# Substitutions in an antibody Fv against a FeoA-like protein

Our target was the ferrous iron transporter FeoA-like domain-containing protein.

Target sequence: MSGKPLVRLNPGDDAKVERINAGWNATKRLYEMGLNTGAKFKVVKNDRGPIILSLSGNKIAIGRGLAQKIMVNE

Starting Fv, numbered sequentially along each chain: VH: QVQLVQSGAEVKKPGASVKVSCKASGYTFTVLMMNWVRQAPGQGLEWMGEIILGVGLTYYDEKFQGRVTMTRDTSISTAYMELSRLRSDDTAVYYCARMVIEGGELKVYWGQGTTVTVSS VL: DIQMTQSPSFLSASVGDRVTITCRASQSISYELAWYQQKPEKAPKRLIYKADSLDSGVPSRFSGSGSGTEFTLTISSLQPEDFATYYCQQGEEKPYTFGQGTKLEIK

Here is the predicted structure of the unmutated complex.
């Protein structure tokens, strides 16, 4: 089963980061938010705006451009 | 202070593999990235790939995909780069370069380099 | 992949000169540009990050500028220890490509 871009997940999906195609600043930001630590997250909202995730009881927002560059496994 | 110490020089024949180690100290090992960069004699710097040290996620330059494997062993604070099916144009100095977070910024530290010579 | 092109490839200058090295990206890299100095038989040393931020311990005669696709490294008064090869590297997207280098020699 191949990974998919985070932007293609649906509300209610659980996933974890498999690959980060983004650059230095994006990678540092993902670390600071906890997303590149191997922890699973849940998609809360994915419509036309920023994608809202739930991670360790906290909600975080990711822009759709960055979400296209993060490959995830469900 | 952050330090990176690489394994010693290697001489290999075409078709063999080489595995270079990079032992880190002076900072929490799992933070953040280890890059591998090589430099052929008289040539410029060439980025090979990265490993995210905390989770082991990798990203390789397309030219090395299928021949390079980057790993780490957190129990001994060591990262590895293995390059297989060596050819003469793989002769280079191989560097590990670690990015850490200090004062909210990414700082970079380099190993001393490992010379790999591929000759028949 | 983003290609990084440095100019000039080779530069000869005297101690005390002001020198400028240019790096051009094939597409916008915003400000995610680093400058490195490399002396013979040594690992590269980062001088500038985020296009214009001086790394710790780097002399103030070094400065960087630019954003988007065009960037410069300036040495305001060249010192004997500054002759080296200089590289730019982009960090906007992987692979993190380097420029081909600029060799700075003392005239």

Nothing here was measured: all structures and binding outcomes were computed predictions.

## VL glutamate 32 to glycine

According to the structural model, changing VL glutamate 32 to glycine left binding about the same. Both residues only grazed target Trp24 and Asn25 from CDR-L1, so the side chain probably contributed little here. The starting Fv remained the working design.

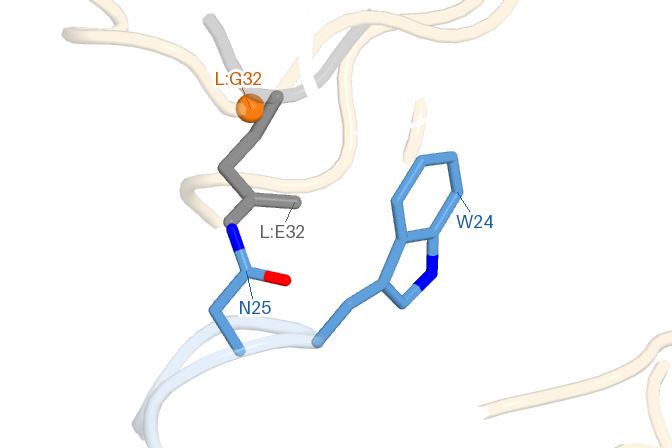
VL glutamate 32 (gray, old) to glycine (orange, new), beside target Trp24 and Asn25 (blue). These views use one predicted model apiece and draw its polar contacts as dashes; the description keeps to bonds found in a majority of the models.

## VH leucine 106 to asparagine and VL tyrosine 31 to phenylalanine

The prediction for VH leucine 106 to asparagine with VL tyrosine 31 to phenylalanine was strongly unfavorable. VH Leu106, in CDR-H3, had rested against target Trp24 and Lys28, while VL Tyr31 had scarcely reached target Asn25. This candidate could not be placed reliably on the target. Lost hydrophobic packing was a plausible cause, but neither substitution was tested alone.

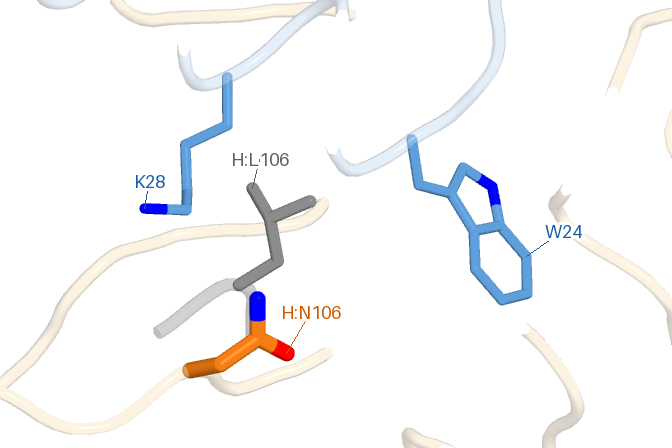
VH leucine 106 to asparagine, overlaid on the earlier design's pose, with target Trp24 and Lys28.

## VL glycine 91 to aspartate

With VL glycine 91 changed to aspartate, predicted binding weakened sharply. This CDR-L3 glycine had shared a backbone-to-backbone hydrogen bond with target Trp24, and the aspartate candidate yielded no trustworthy binding geometry. Such a close approach probably left little room for a side chain.

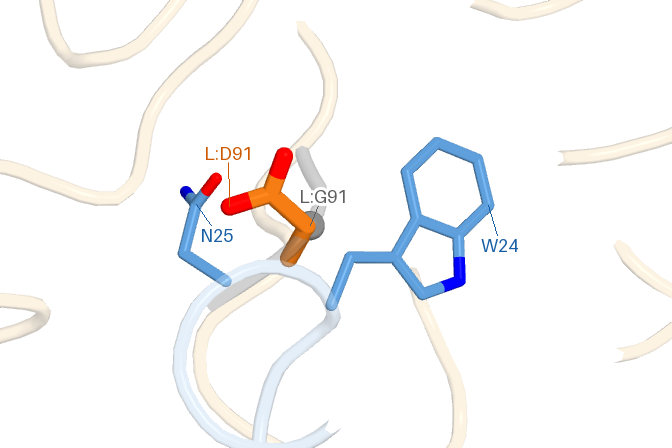
VL glycine 91 to aspartate, with target Trp24 and Asn25.

## VH isoleucine 52 to aspartate and VH leucine 57 to histidine

Together, VH isoleucine 52 to aspartate and VH leucine 57 to histidine were expected to strengthen the complex. In CDR-H2, Ile52 had only brushed target Thr27 and Asn36, whereas Asp52 touched and hydrogen-bonded to target Thr37. VH Leu57 had simply leaned on target Glu18; histidine hydrogen-bonded to that residue's backbone and side chain, and lay against both it and target Arg19.

Elsewhere, the VH Thr58 backbone gained a hydrogen bond to target Arg19, and VL Glu32 gained one to the target Asn25 backbone, although VH Tyr59 and Ile101 lost some packing. Polar partners seemed to suit this polar patch, though neither substitution could take sole credit. This candidate became the working design.

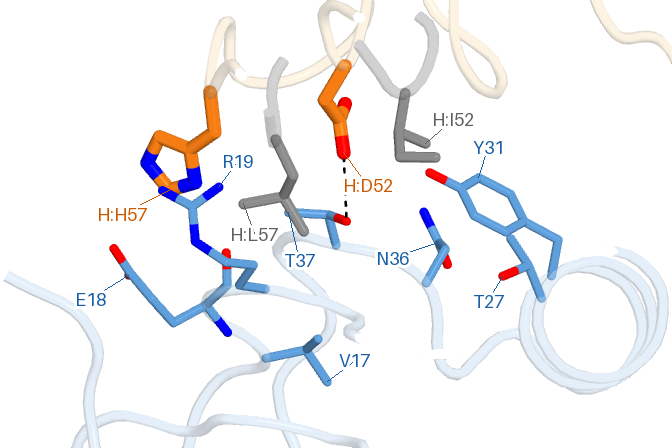
VH isoleucine 52 to aspartate and leucine 57 to histidine, with target residues including Glu18, Arg19, Thr27, Asn36 and Thr37.

## VH leucine 32 to isoleucine

What was modeled next was VH leucine 32 to isoleucine, and it appeared to impair binding. This CDR-H1 position still touched target Tyr31, but neighboring VH Val31 lost that ring, and VH Leu106 lost target Lys28. Branching nearer the backbone may have disturbed the fit along the target helix.

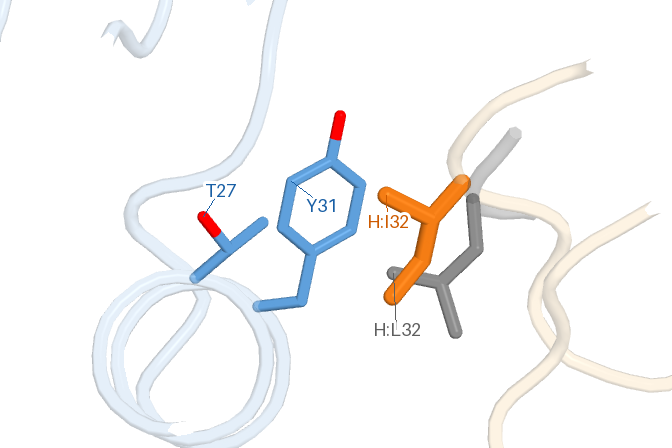
VH leucine 32 to isoleucine, with target Thr27 and Tyr31.

## VH isoleucine 101 to asparagine

According to the model, VH isoleucine 101 to asparagine greatly decreased binding. The CDR-H3 residue stayed against target Lys28 and even added a hydrogen bond to target Glu32. Among other shifts, however, VH Val31 left target Tyr31, and VH His57 lost its bond to the target Glu18 side chain. The new hydrogen bond apparently could not make up for the missing hydrophobic bulk.

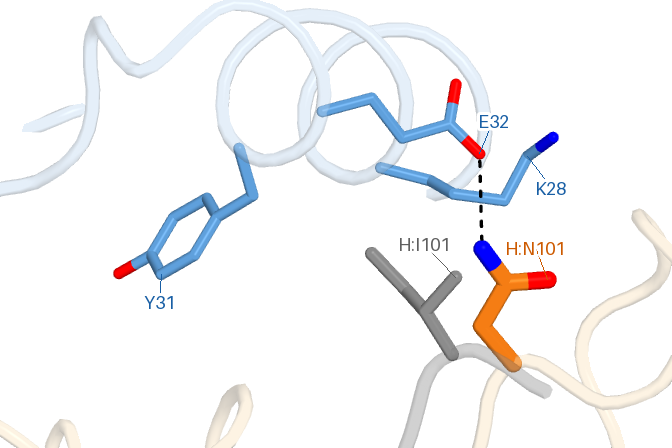
VH isoleucine 101 to asparagine, with target Lys28, Tyr31 and Glu32.

## VH isoleucine 101 to glycine

For VH isoleucine 101 to glycine, the computed effect was strongly unfavorable. Glycine hardly reached target Lys28, and VH His57 and Thr58 lost their hold on target Arg19. Lysine has a long hydrocarbon stem beneath its charge, and covering it may have been isoleucine's contribution.

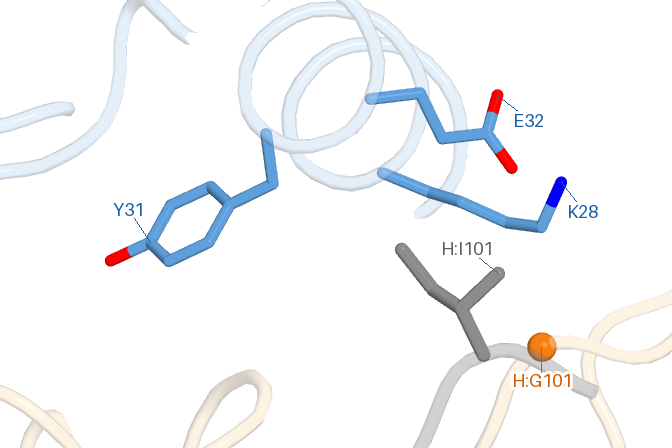
VH isoleucine 101 to glycine, with target Lys28, Tyr31 and Glu32.

## VH isoleucine 101 to leucine

With VH isoleucine 101 changed to leucine, predicted binding held steady. Leucine preserved the contact with target Lys28 and also reached target Tyr31 and Glu32, without evident benefit. Taken with asparagine and glycine, this suggested a need for nonpolar bulk, with some freedom in shape. The working design kept isoleucine.

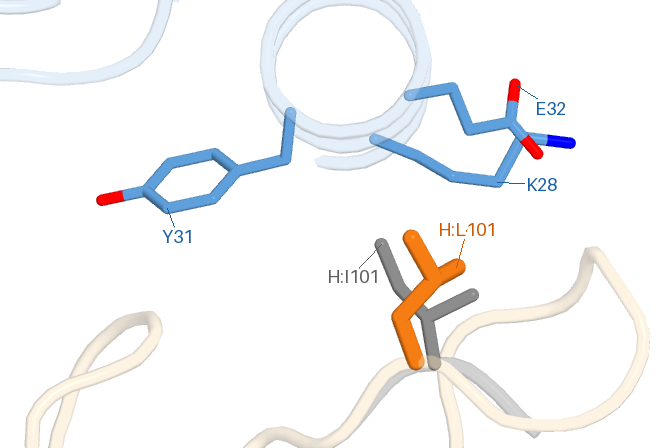
VH isoleucine 101 to leucine, with target Lys28, Tyr31 and Glu32.

## VH leucine 106 to isoleucine

Changing VH leucine 106 to isoleucine was expected to weaken the complex. Both isomers lay against target Trp24 and Lys28. VH Met33 lost target Thr27, but that had also happened in neutral candidates, so the contacts offered no clear explanation.

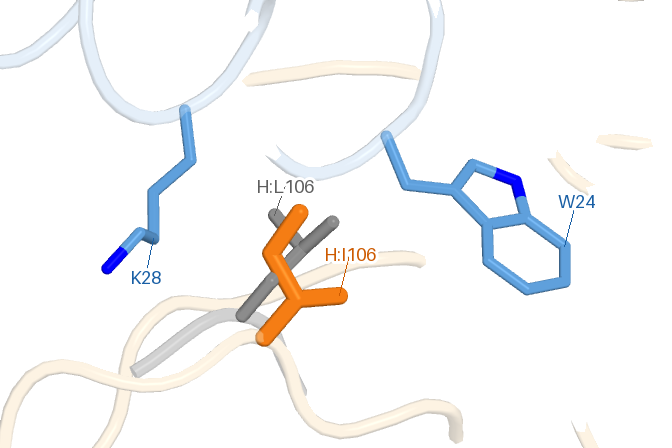
VH leucine 106 to isoleucine, with target Trp24 and Lys28.

## VH methionine 99 to histidine

When VH methionine 99 to histidine was modeled, it appeared to enhance binding. Either residue met target Trp24 from CDR-H3, and no new contact accounted for the gain. A flat, less flexible imidazole may have fitted the indole better than methionine did. Histidine was carried into the working design.

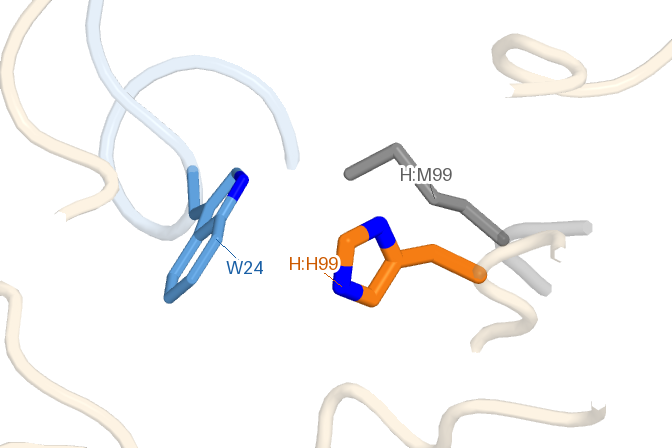
VH methionine 99 to histidine, with target Trp24.

## VL glutamate 32 to aspartate

In the structural model, VL glutamate 32 to aspartate left binding essentially unaffected. By now the glutamate lay against target Trp24 and Asn25, hydrogen-bonding to the latter's backbone and side chain. The shorter aspartate kept only the side-chain bond, suggesting that the other contacts were dispensable. Glutamate stayed.

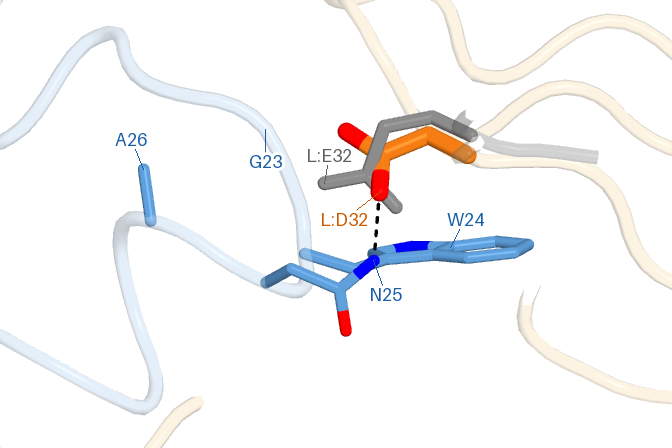
VL glutamate 32 to aspartate, with target Gly23, Trp24, Asn25 and Ala26.

## VH aspartate 52 to isoleucine and VL aspartate 52 to serine

The prediction for VH aspartate 52 to isoleucine with VL aspartate 52 to serine came out heavily unfavorable. The VH reversion gave up both the hydrogen bond and the packing with target Thr37. The VL position, in CDR-L2, had no persistent target contact before or after. That pointed toward the loss of VH Asp52, although an indirect VL effect could not be excluded.

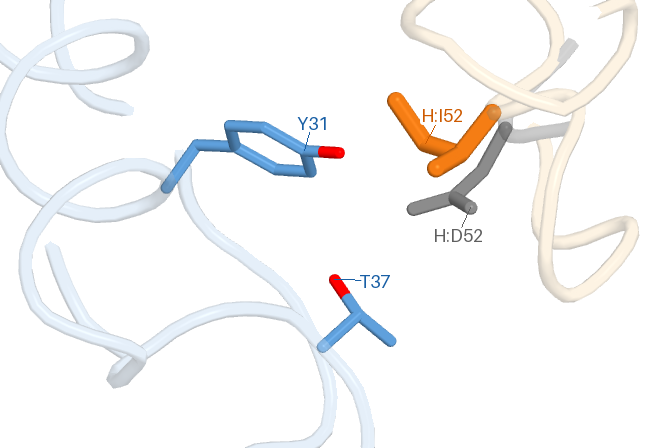
VH aspartate 52 to isoleucine, with target Tyr31 and Thr37.

## VH leucine 32 to methionine and VH histidine 99 to aspartate

With VH leucine 32 to methionine and VH histidine 99 to aspartate, modeled binding fell steeply. Methionine still reached target Tyr31, but aspartate lost histidine's contact with target Trp24. Hydrogen bonds from CDR-H2 to target Arg19 and the target Glu18 backbone also disappeared. A short, charged side chain was probably a poor neighbor for the indole, though methionine may have shared the blame.

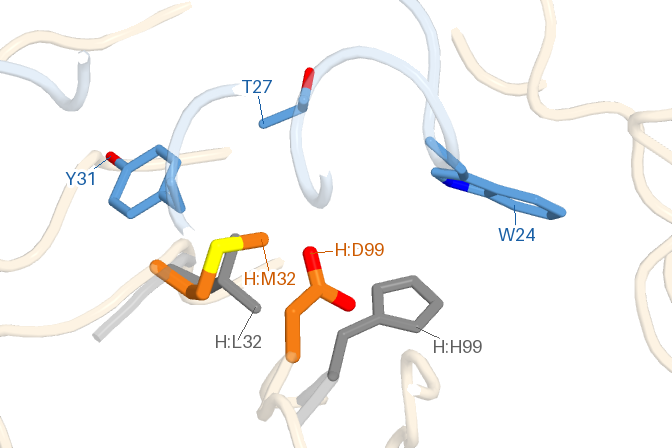
VH leucine 32 to methionine and histidine 99 to aspartate, with target Trp24, Thr27 and Tyr31.

## VL glutamate 32 to glutamine

VL glutamate 32 to glutamine was expected to leave the complex about as stable. Glutamine retained only packing against target Asn25, and the salt bridge between VL Glu92 and target Lys69 dropped out. Neither that bridge nor a charge at VL position 32 seemed essential. The working design was unchanged.

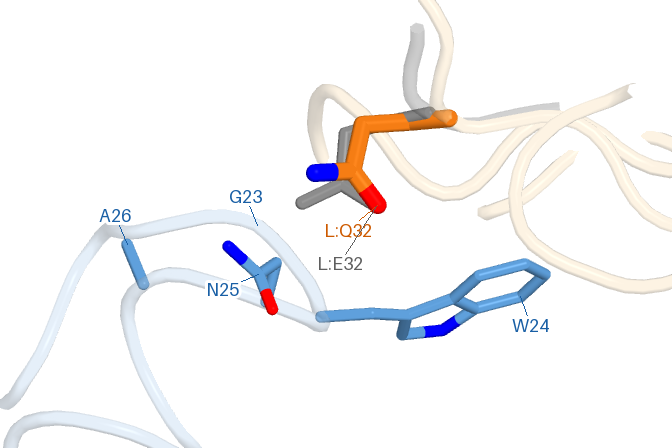
VL glutamate 32 to glutamine, with target Gly23, Trp24, Asn25 and Ala26.

## VL glycine 91 to serine

Here the modeled substitution was VL glycine 91 to serine, and it appeared to impair binding severely. Serine kept the backbone hydrogen bond with target Trp24 and added packing against it, but VL Ala34 lost touch with that tryptophan. Even a small side chain may have nudged the indole out of place, consistent with the crowding suspected for aspartate.

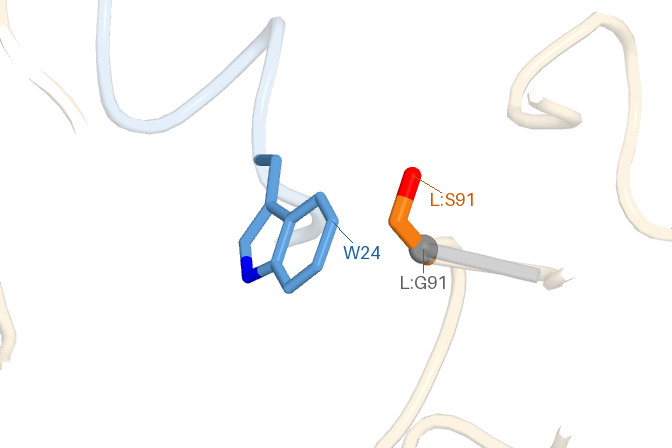
VL glycine 91 to serine, with target Trp24.

## VH glycine 104 to arginine and VL tyrosine 31 to isoleucine

According to the model, VH glycine 104 to arginine with VL tyrosine 31 to isoleucine made little difference to binding. The CDR-H3 position hydrogen-bonded to target Lys28 through its backbone, which arginine still did. The VL substitution removed a contact with target Asn25, while VH Ile101 gained one with target Glu32. Both sites seemed tolerant, unless opposing effects canceled. Neither substitution was kept.

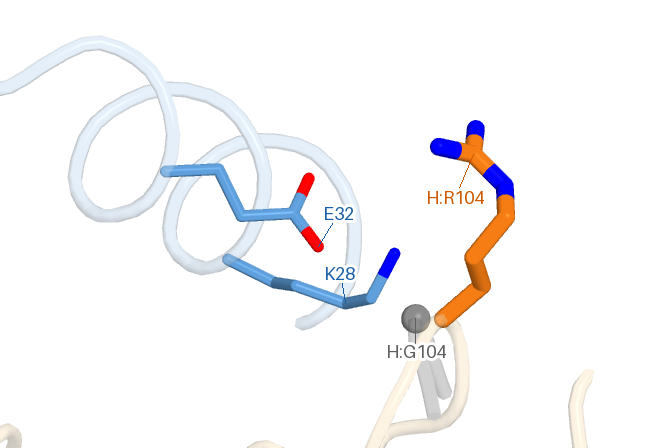
VH glycine 104 to arginine, with target Lys28 and Glu32.

## VH leucine 106 to isoleucine, alongside VH His99

For VH leucine 106 to isoleucine, now with VH His99 present, the predicted effect was strongly unfavorable. Contacts with target Trp24 and Lys28 again survived. VL Glu92 lost its salt bridge to target Lys69, but that loss had been tolerated before. The contacts left the penalty unexplained, though its recurrence suggested that leucine's exact shape mattered.

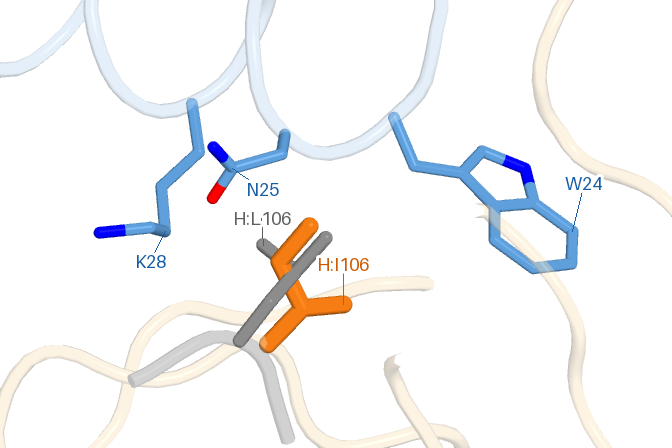
VH leucine 106 to isoleucine, with target Trp24, Asn25 and Lys28.

## VL tyrosine 96 to arginine

With VL tyrosine 96 changed to arginine, predicted binding improved. Like tyrosine, this CDR-L3 arginine hydrogen-bonded to the target Ala22 backbone and lay against target Trp24. The unchanged contacts did not explain the gain, but a cation–π attraction between guanidinium and indole was one possibility. Arginine joined the working design.

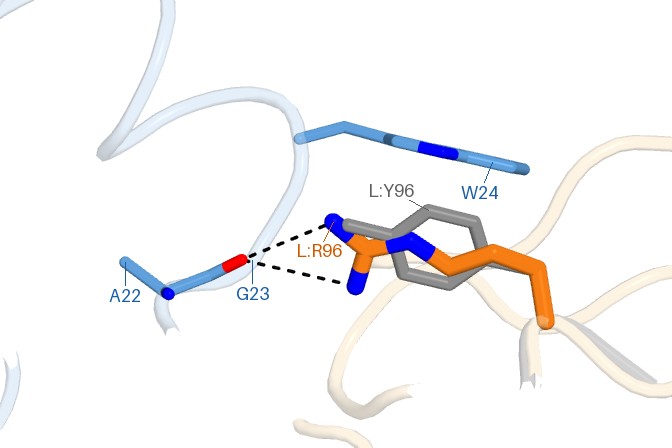
VL tyrosine 96 to arginine, with target Ala22, Gly23 and Trp24.

## The substitutions carried forward

That candidate was the best overall, combining VH isoleucine 52 to aspartate, VH leucine 57 to histidine, VH methionine 99 to histidine and VL tyrosine 96 to arginine. It was predicted to bind far better than the starting Fv, with a confidently modeled interface.

Final design: VH: QVQLVQSGAEVKKPGASVKVSCKASGYTFTVLMMNWVRQAPGQGLEWMGEIDLGVGHTYYDEKFQGRVTMTRDTSISTAYMELSRLRSDDTAVYYCARHVIEGGELKVYWGQGTTVTVSS VL: DIQMTQSPSFLSASVGDRVTITCRASQSISYELAWYQQKPEKAPKRLIYKADSLDSGVPSRFSGSGSGTEFTLTISSLQPEDFATYYCQQGEEKPRTFGQGTKLEIK

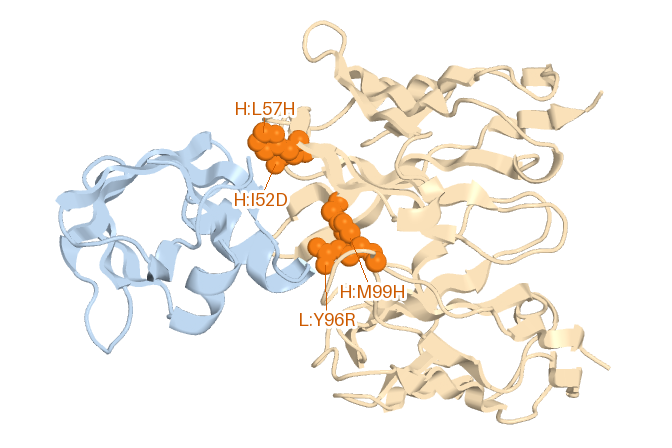
The whole final complex, with the target pale blue, the binder pale orange and side chains differing from the start as orange spheres.

So what did this target want? The predictions favored a closely fitted pocket around target Trp24: histidine at VH 99, leucine at VH 106, arginine at VL 96 and glycine at VL 91, with VL Ala34 and Gln89 completing the lining. Along the helix, they favored leucine at VH 32 against target Tyr31, and isoleucine or leucine at VH 101 against target Lys28. Facing target Glu18, Arg19 and Thr37, they preferred the hydrogen-bonding pair of VH Asp52 and His57 to two aliphatic residues. VL 32 accepted varied sizes and charges.

The predictions argued against adding a side chain at VL 91, swapping leucine for isoleucine at VH 32 or 106, and putting a tiny or polar residue at VH 101. Less certainly, because the substitutions came in pairs, they disfavored aspartate at VH 99 and asparagine at VH 106. Overall, they appeared to reward suitable shape and chemistry more than additional contacts.